# Recognition of a Vibrio cyclophilin-like fold protein by a minibinder

The target was a cyclophilin-like fold protein from Vibrio.

Target sequence: MRQAYRFNQWVRCVLVSGVWMFPCIVNAEVNSAGLEENMVKIRFIFDDCSVSGTLKSSASTDDFVRQLPLTLDLQDYANTEKIAYLPNKLTREGAPSGTQSKAGDISYYAPWGNLVIFYKDFGYASGLIKLGQIDDGIHCFISKETNSVTIEKVN

Starting binder sequence: MFEIILGGLEALLEFVEAALEEKKKTGKASKEAIEMAERIFDALADLVYEYFEEKRKAGGNPEFSEERKKIMEVMDKINEKMAELREN

Structure prediction before any mutation:
């Protein structure tokens, strides 16, 4: 009788701990609400304008942020993007094989080791890793064929 | 090393083109073909990076080389065909 009651008690606790999955869901919501802590704000500084962007935390993004501040020469490629070589490669750890590109994306192209800023939509590319996106000022990238830019972390 | 990388990329392009032709005939892409192409591309991408990194370390400027142009052209074609292959 006492063991049957304890067994039923435990079985009901386990069934009600379909509610026990609530702590995992709540933890996921808390982690989602804390996404701002896993975001990095950056600035691209040109001679006559500036651009703000937001990076999503990842192993690849961490490798990029560790290299900041950087001064790079951006070059236009295919009238869709600006590119510049990074001094050190970014890890591909945990990155998908490729991603679909859109205007405003801040990305890395692993075969060349270059930072990529898309100012027009581009399709899927293998070897492309999205780091984040431009928040404001994208027009600064389009004005000239080659632009010197300083990239820095904000705060 | 350049000839091996370029030959590998050209062979991958042929593989992706063949998979795309099969998709056109059957109406759906092979998931196995996509996964294989992506694995091969990743391996070749690592070789491309290391090859040009060695050129940079040796004092070269690979950004403006004919070798880079040739590899970029084949990789761009691969990515174009991969995009078509992955399209539902």
């Amino acid at each position: 009788m006492r063991q049957a009651y304890r067994f039923n008690q435990w079985v009901r606790c386990v069934l009600v701990s379909g509610v026990w999955m609530f702590p995992c869901i709540v933890n996921a919501e808390v982690n989602s609400a804390g996404l701002e802590e896993n975001m990095v704000k950056i600035r691209f500084i040109f001679d006559d304008c500036s651009v703000s962007g937001t990076l999503k935390s990842s192993a690849s993004t961490d490798d990029f942020v560790r290299q900041l501040p950087l001064t790079l020469d951006l070059q236009d490629y295919a009238n869709t993007e600006k590119i510049a070589y990074l001094p050190n490669k970014l890890t591909r750890e945990g990155a998908p094989s490729g991603t679909q590109s859109k205007a405003g994306d801040i990305s890395y192209y692993a075969p060349w080791g270059n930072l990529v800023i898309f100012y027009k939509d581009f399709g899927y590319a293998s070897g492309l890793i999205k780091l984040g996106q431009i928040d404001d000022g994208i027009h600064c990238f389009i004005s000239k064929e080659t632009n010197s830019v300083t990239i820095e972390k904000v705060n | 090393m350049f000839e091996i990388i370029l030959g590998g990329l050209e062979a991958l392009l042929e593989f992706v083109e063949a998979a795309l032709e099969e998709k056109k005939k059957t109406g759906k892409a092979s998931k196995e073909a996509i996964e294989m192409a992506e694995r091969i591309f990743d391996a070749l991408a690592d070789l491309v990076y290391e090859y040009f990194e060695e050129k940079r370390k040796a004092g070269g400027n690979p950004e403006f080389s004919e070798e880079r142009k040739k590899i970029m052209e084949v990789m761009d074609k691969i990515n174009e065909k991969m995009a078509e292959l992955r399209e539902n």

All structures and binding changes described here were predicted by computation, and none was observed experimentally.

## 1. Binder positions 41 and 52

When introduced into the starting binder, leucine in place of Phe41 and tyrosine in place of Phe52 greatly impaired predicted binding. In the binder's second helix, Phe41 had lain against the target's Pro111 and Ser126, whereas leucine reached only Ser126. Tyr52 still met the target's Trp112. The binder's Val48 and Tyr49 also lost contact with that proline, suggesting a wider loosening around it.

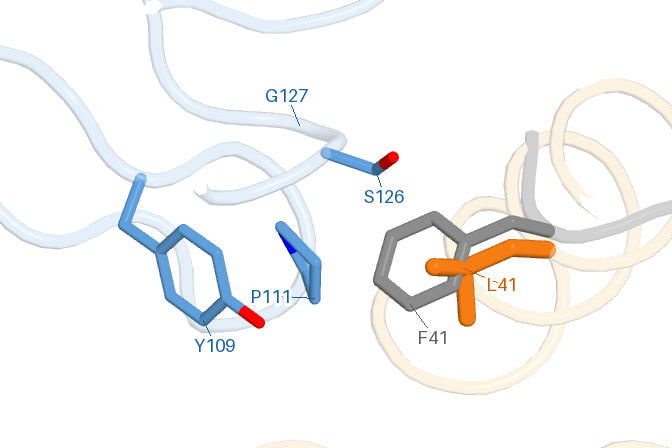
Leucine in place of Phe41 near the target's Pro111 and Ser126, with the old side chain gray, the new one orange and target residues blue. Dashes in these pictures mark polar contacts in a single prediction; the description keeps to bonds found in a majority of the models.

## 2. Binder positions 64 and 76

The predicted outcome of aspartate in place of Phe64 and glutamate in place of Asp76 was essentially no change. Neither loop residue at 64 engaged the target steadily, and the longer acid at 76, in the third helix, preserved a hydrogen bond to the target's Tyr77. Hydrogen bonds from the binder's Glu38 and Asn79 to target tyrosines disappeared without evident net cost.

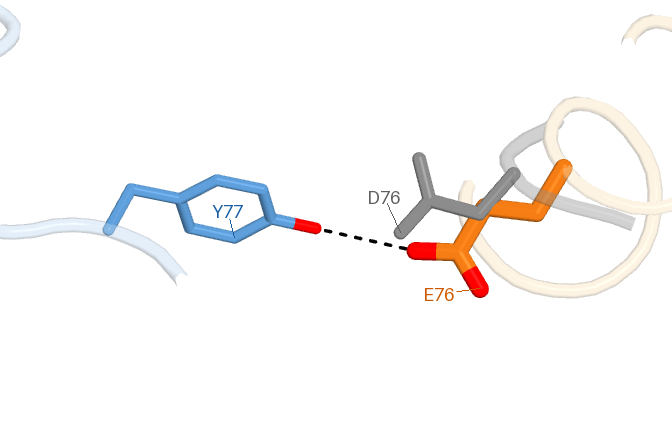
Glutamate in place of Asp76, beside the target's Tyr77.

## 3. Binder position 83

In the presence of glycine in place of Ala83, modelled binding appeared enhanced. Both residues, late in the third helix, only grazed the target's Tyr124, but the binder's Met82 now settled against that ring. Removing the methyl group may have allowed a closer approach. This variant became the running best.

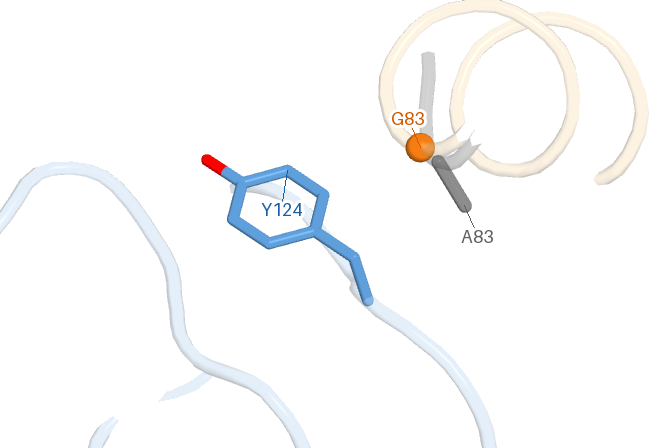
Glycine in place of Ala83, near the target's Tyr124.

## 4. Binder positions 45 and 52

Introduced together, serine in place of Ala45 and leucine in place of Phe52 impaired predicted binding. These second-helix positions kept their respective contacts with the target's Pro111 and Trp112, while the binder's Met75 left the target's Tyr109. A hydroxyl may have suited the nonpolar proline poorly, or leucine may have covered the tryptophan less fully.

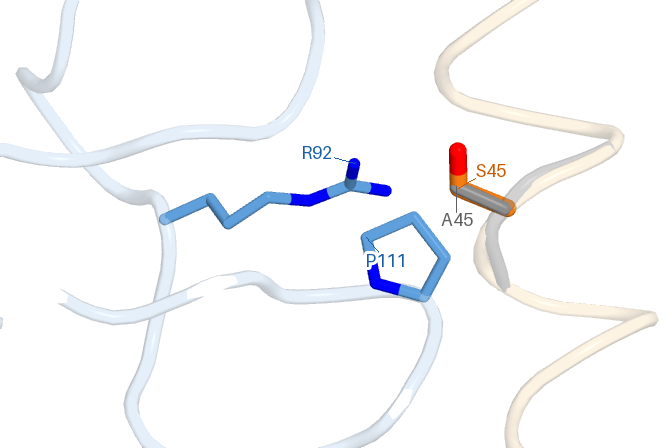
Serine in place of Ala45, with the target's Arg92 and Pro111.

## 5. Binder positions 41 and 63

For tyrosine in place of Phe41 and leucine in place of Glu63, the computed outcome was a large loss. The binder could no longer be placed reliably, so the new contacts were unknown. Since the loop residue Glu63 had only brushed the target's Tyr85, an added hydroxyl near the target's Pro111 was a plausible but unproven cause.

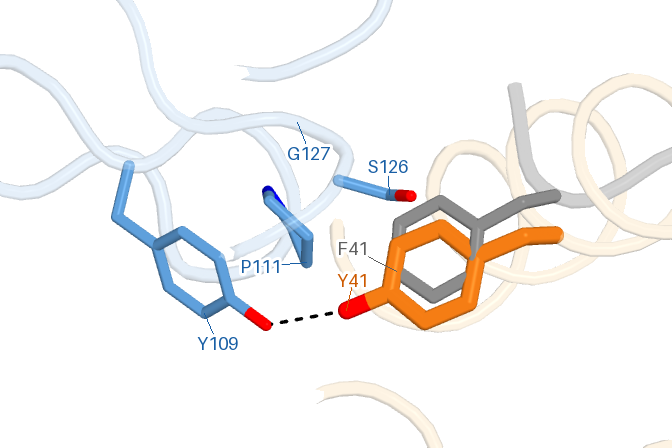
Tyrosine in place of Phe41, with the target's Tyr109, Pro111 and Ser126.

## 6. Binder positions 50 and 63

With glutamine in place of Glu50 and phenylalanine in place of Glu63, predicted binding appeared greatly diminished. Neutral glutamine gave up the salt bridge from the second helix to the target's Lys89. Phe63 spread across the target's Gln75, Ile83 and Tyr85, but this packing either failed to repay the lost charge pair or was itself unfavorable.

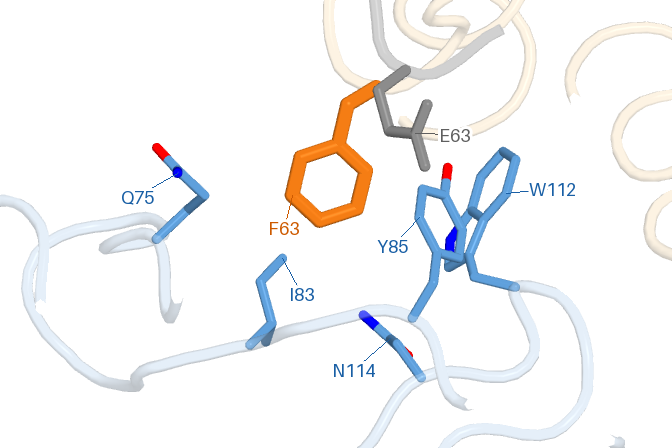
Phenylalanine in place of Glu63, with the target's Gln75, Ile83 and Tyr85.

## 7. Binder positions 38 and 41

When introduced into the running best, asparagine in place of Glu38 and leucine in place of Phe41 impaired modelled binding. The shorter Asn38 still touched the target's Ser97 but lacked the glutamate's hydrogen bonds to the target's Tyr124 and Ser126. Leu41 again missed the target's Pro111, which suggested that this position needed the reach of a phenyl ring.

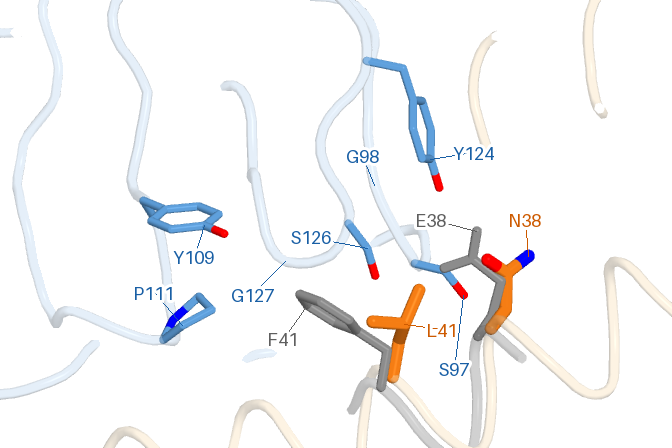
Asparagine in place of Glu38 and leucine in place of Phe41, with the target's Ser97, Pro111, Tyr124 and Ser126.

## 8. Binder positions 53 and 68

The predicted outcome of arginine in place of Glu53 and tyrosine in place of Arg68 was a large loss. Glu53, in the second helix, had hydrogen-bonded to the target's Tyr85, whereas arginine found no lasting partner. From the third helix, Tyr68 bonded to that tyrosine instead and maintained contact with the target's Trp112. The replacement bond was apparently insufficient, although either edit could have done the harm.

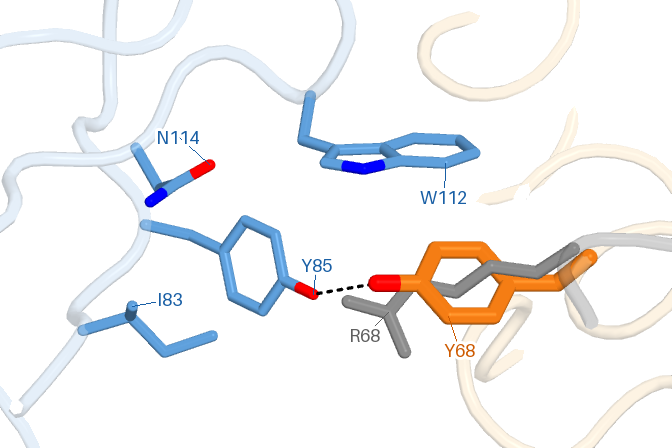
Tyrosine in place of Arg68, with the target's Tyr85 and Trp112.

## 9. Binder positions 45 and 52

In the presence of phenylalanine in place of Ala45 and methionine in place of Phe52, computed binding appeared much diminished. Met52 stayed on the target's Trp112, and Phe45 extended beyond the target's Pro111 to its Arg92, Ser126 and Gly127. However, the binder's Phe41 lost the proline and its Asp42 lost packing against the arginine. The large ring probably displaced its own neighbors.

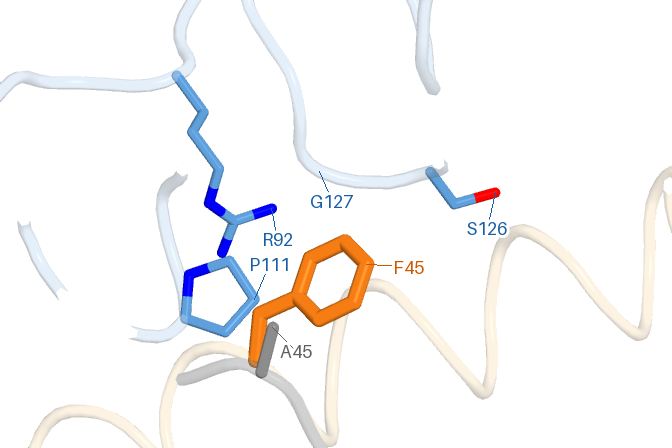
Phenylalanine in place of Ala45, with the target's Arg92, Pro111, Ser126 and Gly127.

## 10. Binder positions 50 and 68

Introduced together, valine in place of Glu50 and tryptophan in place of Arg68 severely impaired predicted binding. Trp68 added the target's Tyr77 to the existing contact with its Trp112, around which the binder's Arg56, Pro62 and Glu63 also gathered. Valine, however, could form no salt bridge with the target's Lys89. As in variant 6, extra packing did not rescue a design lacking that pair.

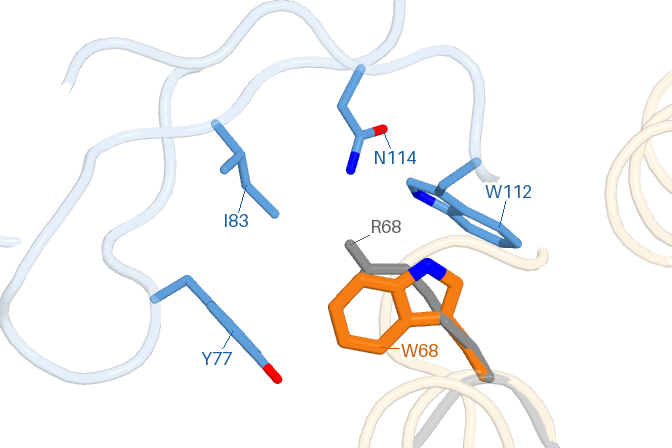
Tryptophan in place of Arg68, with the old binder overlaid on the new pose, near the target's Tyr77 and Trp112.

## 11. Binder positions 71 and 86

For alanine in place of Ile71 and histidine in place of Arg86, the modelled outcome was an improvement. In the running best, Ile71 had made no persistent contact, and alanine merely skimmed the target's Trp112. Near the end of the third helix, His86 rested on the target's Tyr124 as arginine had, and added a hydrogen bond to it. That bond may have explained the gain, though neither edit was tried alone. Both entered the running best.

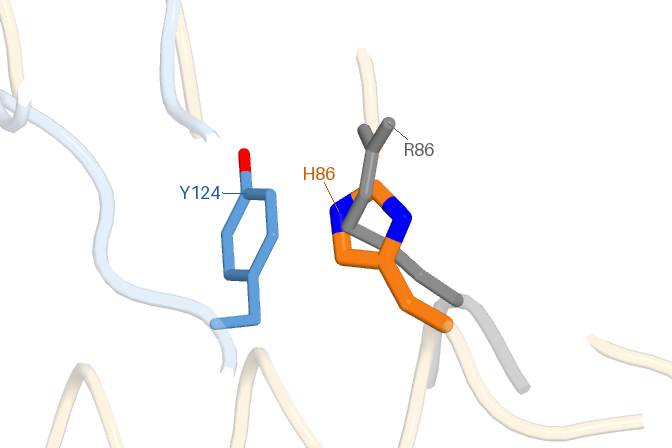
Histidine in place of Arg86, beside the target's Tyr124.

## 12. Binder positions 49 and 53

With glutamate in place of Tyr49 and aspartate in place of Glu53, predicted binding appeared sharply diminished, and no dependable arrangement of the complex emerged. Tyr49 had lain against the target's Lys89 and Gly113, and Glu53 had bonded to the target's Tyr85. Exchanging a broad ring for a charge while shortening the nearby acid may have removed too much support from the second helix.

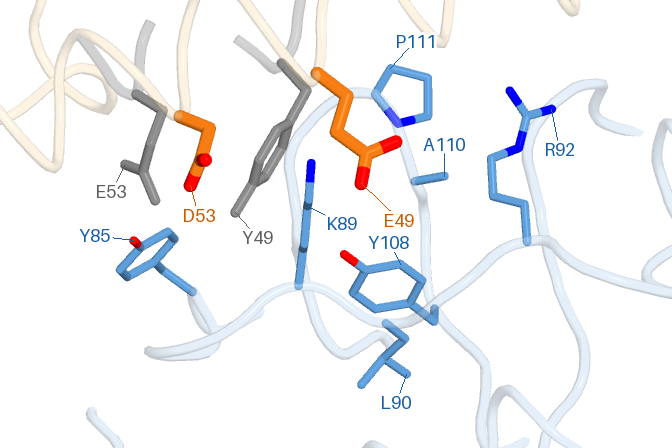
Glutamate in place of Tyr49 and aspartate in place of Glu53, with the target's Tyr85, Lys89 and Pro111.

## 13. Binder positions 48 and 62

When introduced into the running best, isoleucine in place of Val48 and valine in place of Pro62 improved predicted binding. Like Val48, Ile48 sat against the target's Pro111 and Trp112, and its extra carbon plausibly filled this nonpolar site better. The binder's Ala71 now also packed against that tryptophan. Loop position 62 had no stable target contact before or after, but could have acted indirectly. Both edits were carried forward.

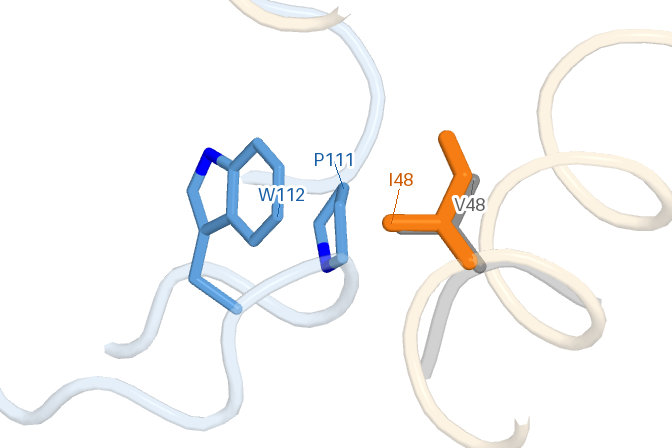
Isoleucine in place of Val48, with the target's Pro111 and Trp112.

## 14. Binder position 46

The computed outcome of asparagine in place of Asp46 was little or no change. A salt bridge from the second helix to the target's Arg92 became a hydrogen bond, so a neutral polar partner seemed sufficient here. The running best kept its aspartate.

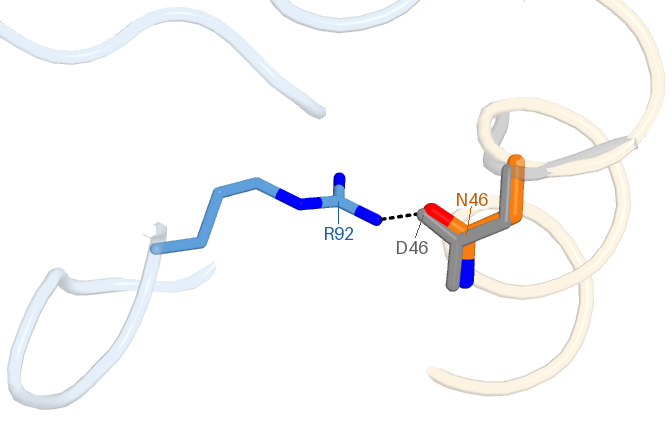
Asparagine in place of Asp46, beside the target's Arg92.

## 15. Binder position 68

In the presence of methionine in place of Arg68, predicted binding appeared largely unaffected. Methionine lay against the target's Trp112 as arginine had, implying that a long, flexible chain mattered more than positive charge. Arginine was retained.

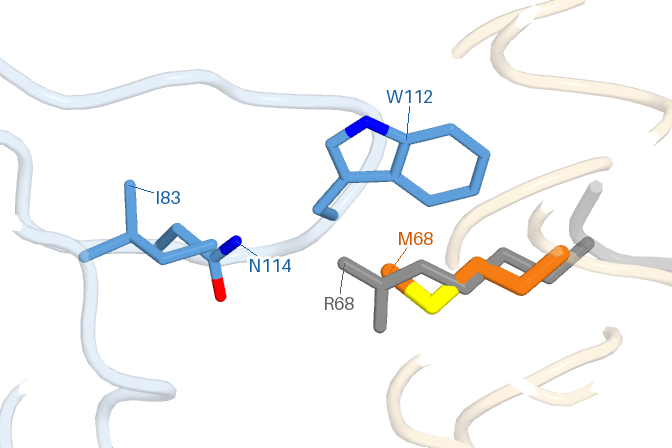
Methionine in place of Arg68, with the target's Ile83, Trp112 and Asn114.

## 16. Binder positions 52 and 56

Introduced together, aspartate in place of Phe52 and glutamine in place of Arg56 greatly impaired modelled binding. Asp52 still touched the target's Trp112 and gained a hydrogen bond to its Tyr85, against which Gln56 packed as arginine had. Yet the binder's Glu50 lost its salt bridge and its Glu53 lost the bond to that tyrosine. Setting a carboxylate against the tryptophan's nonpolar surface was probably costly as well.

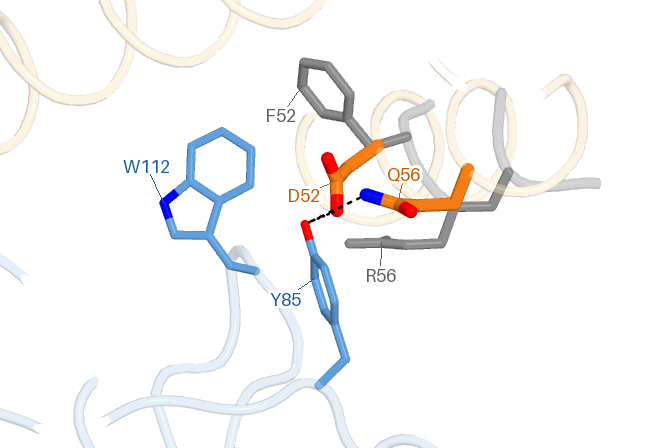
Aspartate in place of Phe52 and glutamine in place of Arg56, with the target's Tyr85 and Trp112.

## 17. Binder positions 56 and 84

For glutamate in place of Arg56 and lysine in place of Glu84, the predicted outcome was a large loss. Position 84, in the third helix, made no regular target contact with either charge. Glu56 abandoned the arginine's packing on the target's Tyr85, and the binder's Glu53 lost its hydrogen bond there. Arg56 may have steadied that acid one helical turn away, since the bond also vanished with Gln56.

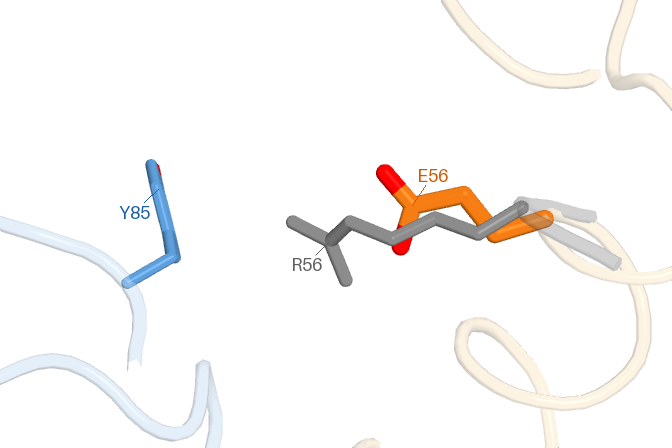
Glutamate in place of Arg56, near the target's Tyr85.

## 18. Binder position 68

With isoleucine in place of Arg68, computed binding appeared diminished. Unlike arginine and methionine, the short, branched side chain did not stay against the target's Trp112, suggesting that hydrophobicity without reach was inadequate. The binder's Tyr49 regained a backbone hydrogen bond to the target's Pro111, evidently without making up the difference.

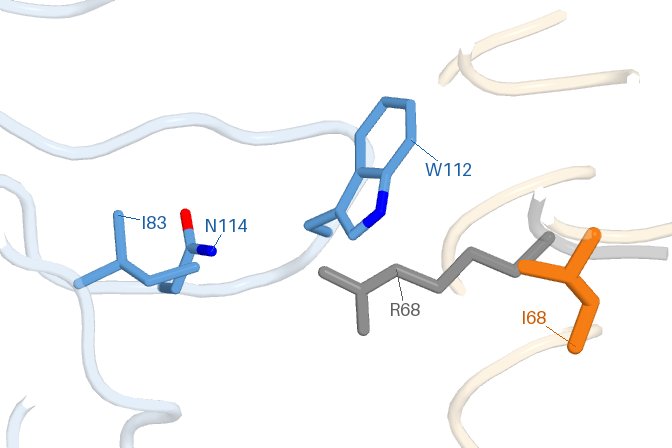
Isoleucine in place of Arg68, with the target's Ile83, Trp112 and Asn114.

## The resulting design and what the predictions favored

The best design was variant 13, which carried Ile48, Val62, Ala71, Gly83 and His86. It was predicted to bind far better than the starting binder, with a confidently modelled interface.

Final binder sequence: MFEIILGGLEALLEFVEAALEEKKKTGKASKEAIEMAERIFDALADLIYEYFEEKRKAGGNVEFSEERKKAMEVMDKINEKMGELHEN

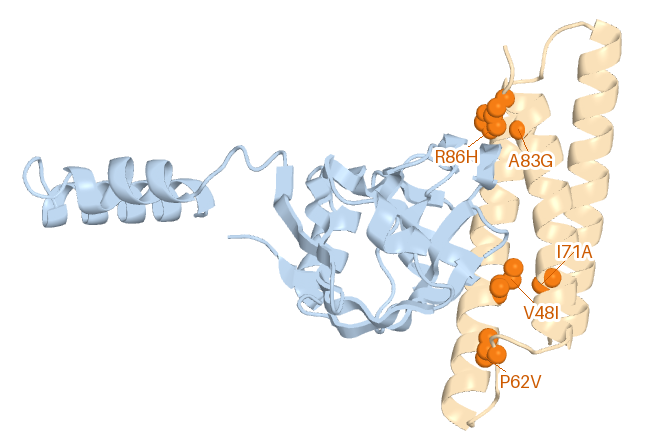
The final complex, with the target pale blue, the binder pale orange and side chains that differ from the start shown as orange spheres.

The predictions favored a close nonpolar fit around the target's Pro111 and Trp112. The binder supplied it through phenyl rings at 41 and 52, a small residue at 45, isoleucine at 48, alanine at 71 and methionines at 72 and 75. Binder position 68 did best with a long, unbranched side chain, charged or not.

Around this center, the favored design offered the target's Lys89 an acid at 50 and an aromatic ring at 49, and met the target's Tyr85 with Glu53 and Arg56. The target's Arg92 accepted either an acid or an amide at 46. The binder's Glu38 and Asn79 provided further hydrogen bonds, while its Met82 and His86 engaged the target's Tyr124, probably helped by the small Gly83.

The predictions disfavored designs that replaced either phenyl ring, enlarged position 45, removed the acid at 50, altered Glu53 or Arg56, or put a short, branched residue at 68. Except for the last, these changes came in pairs of edits, so their individual costs remained uncertain. Large aromatic residues at 45, 63 and 68 made new contacts, but each appeared only in variants that gave up existing ones and were predicted to bind much less well.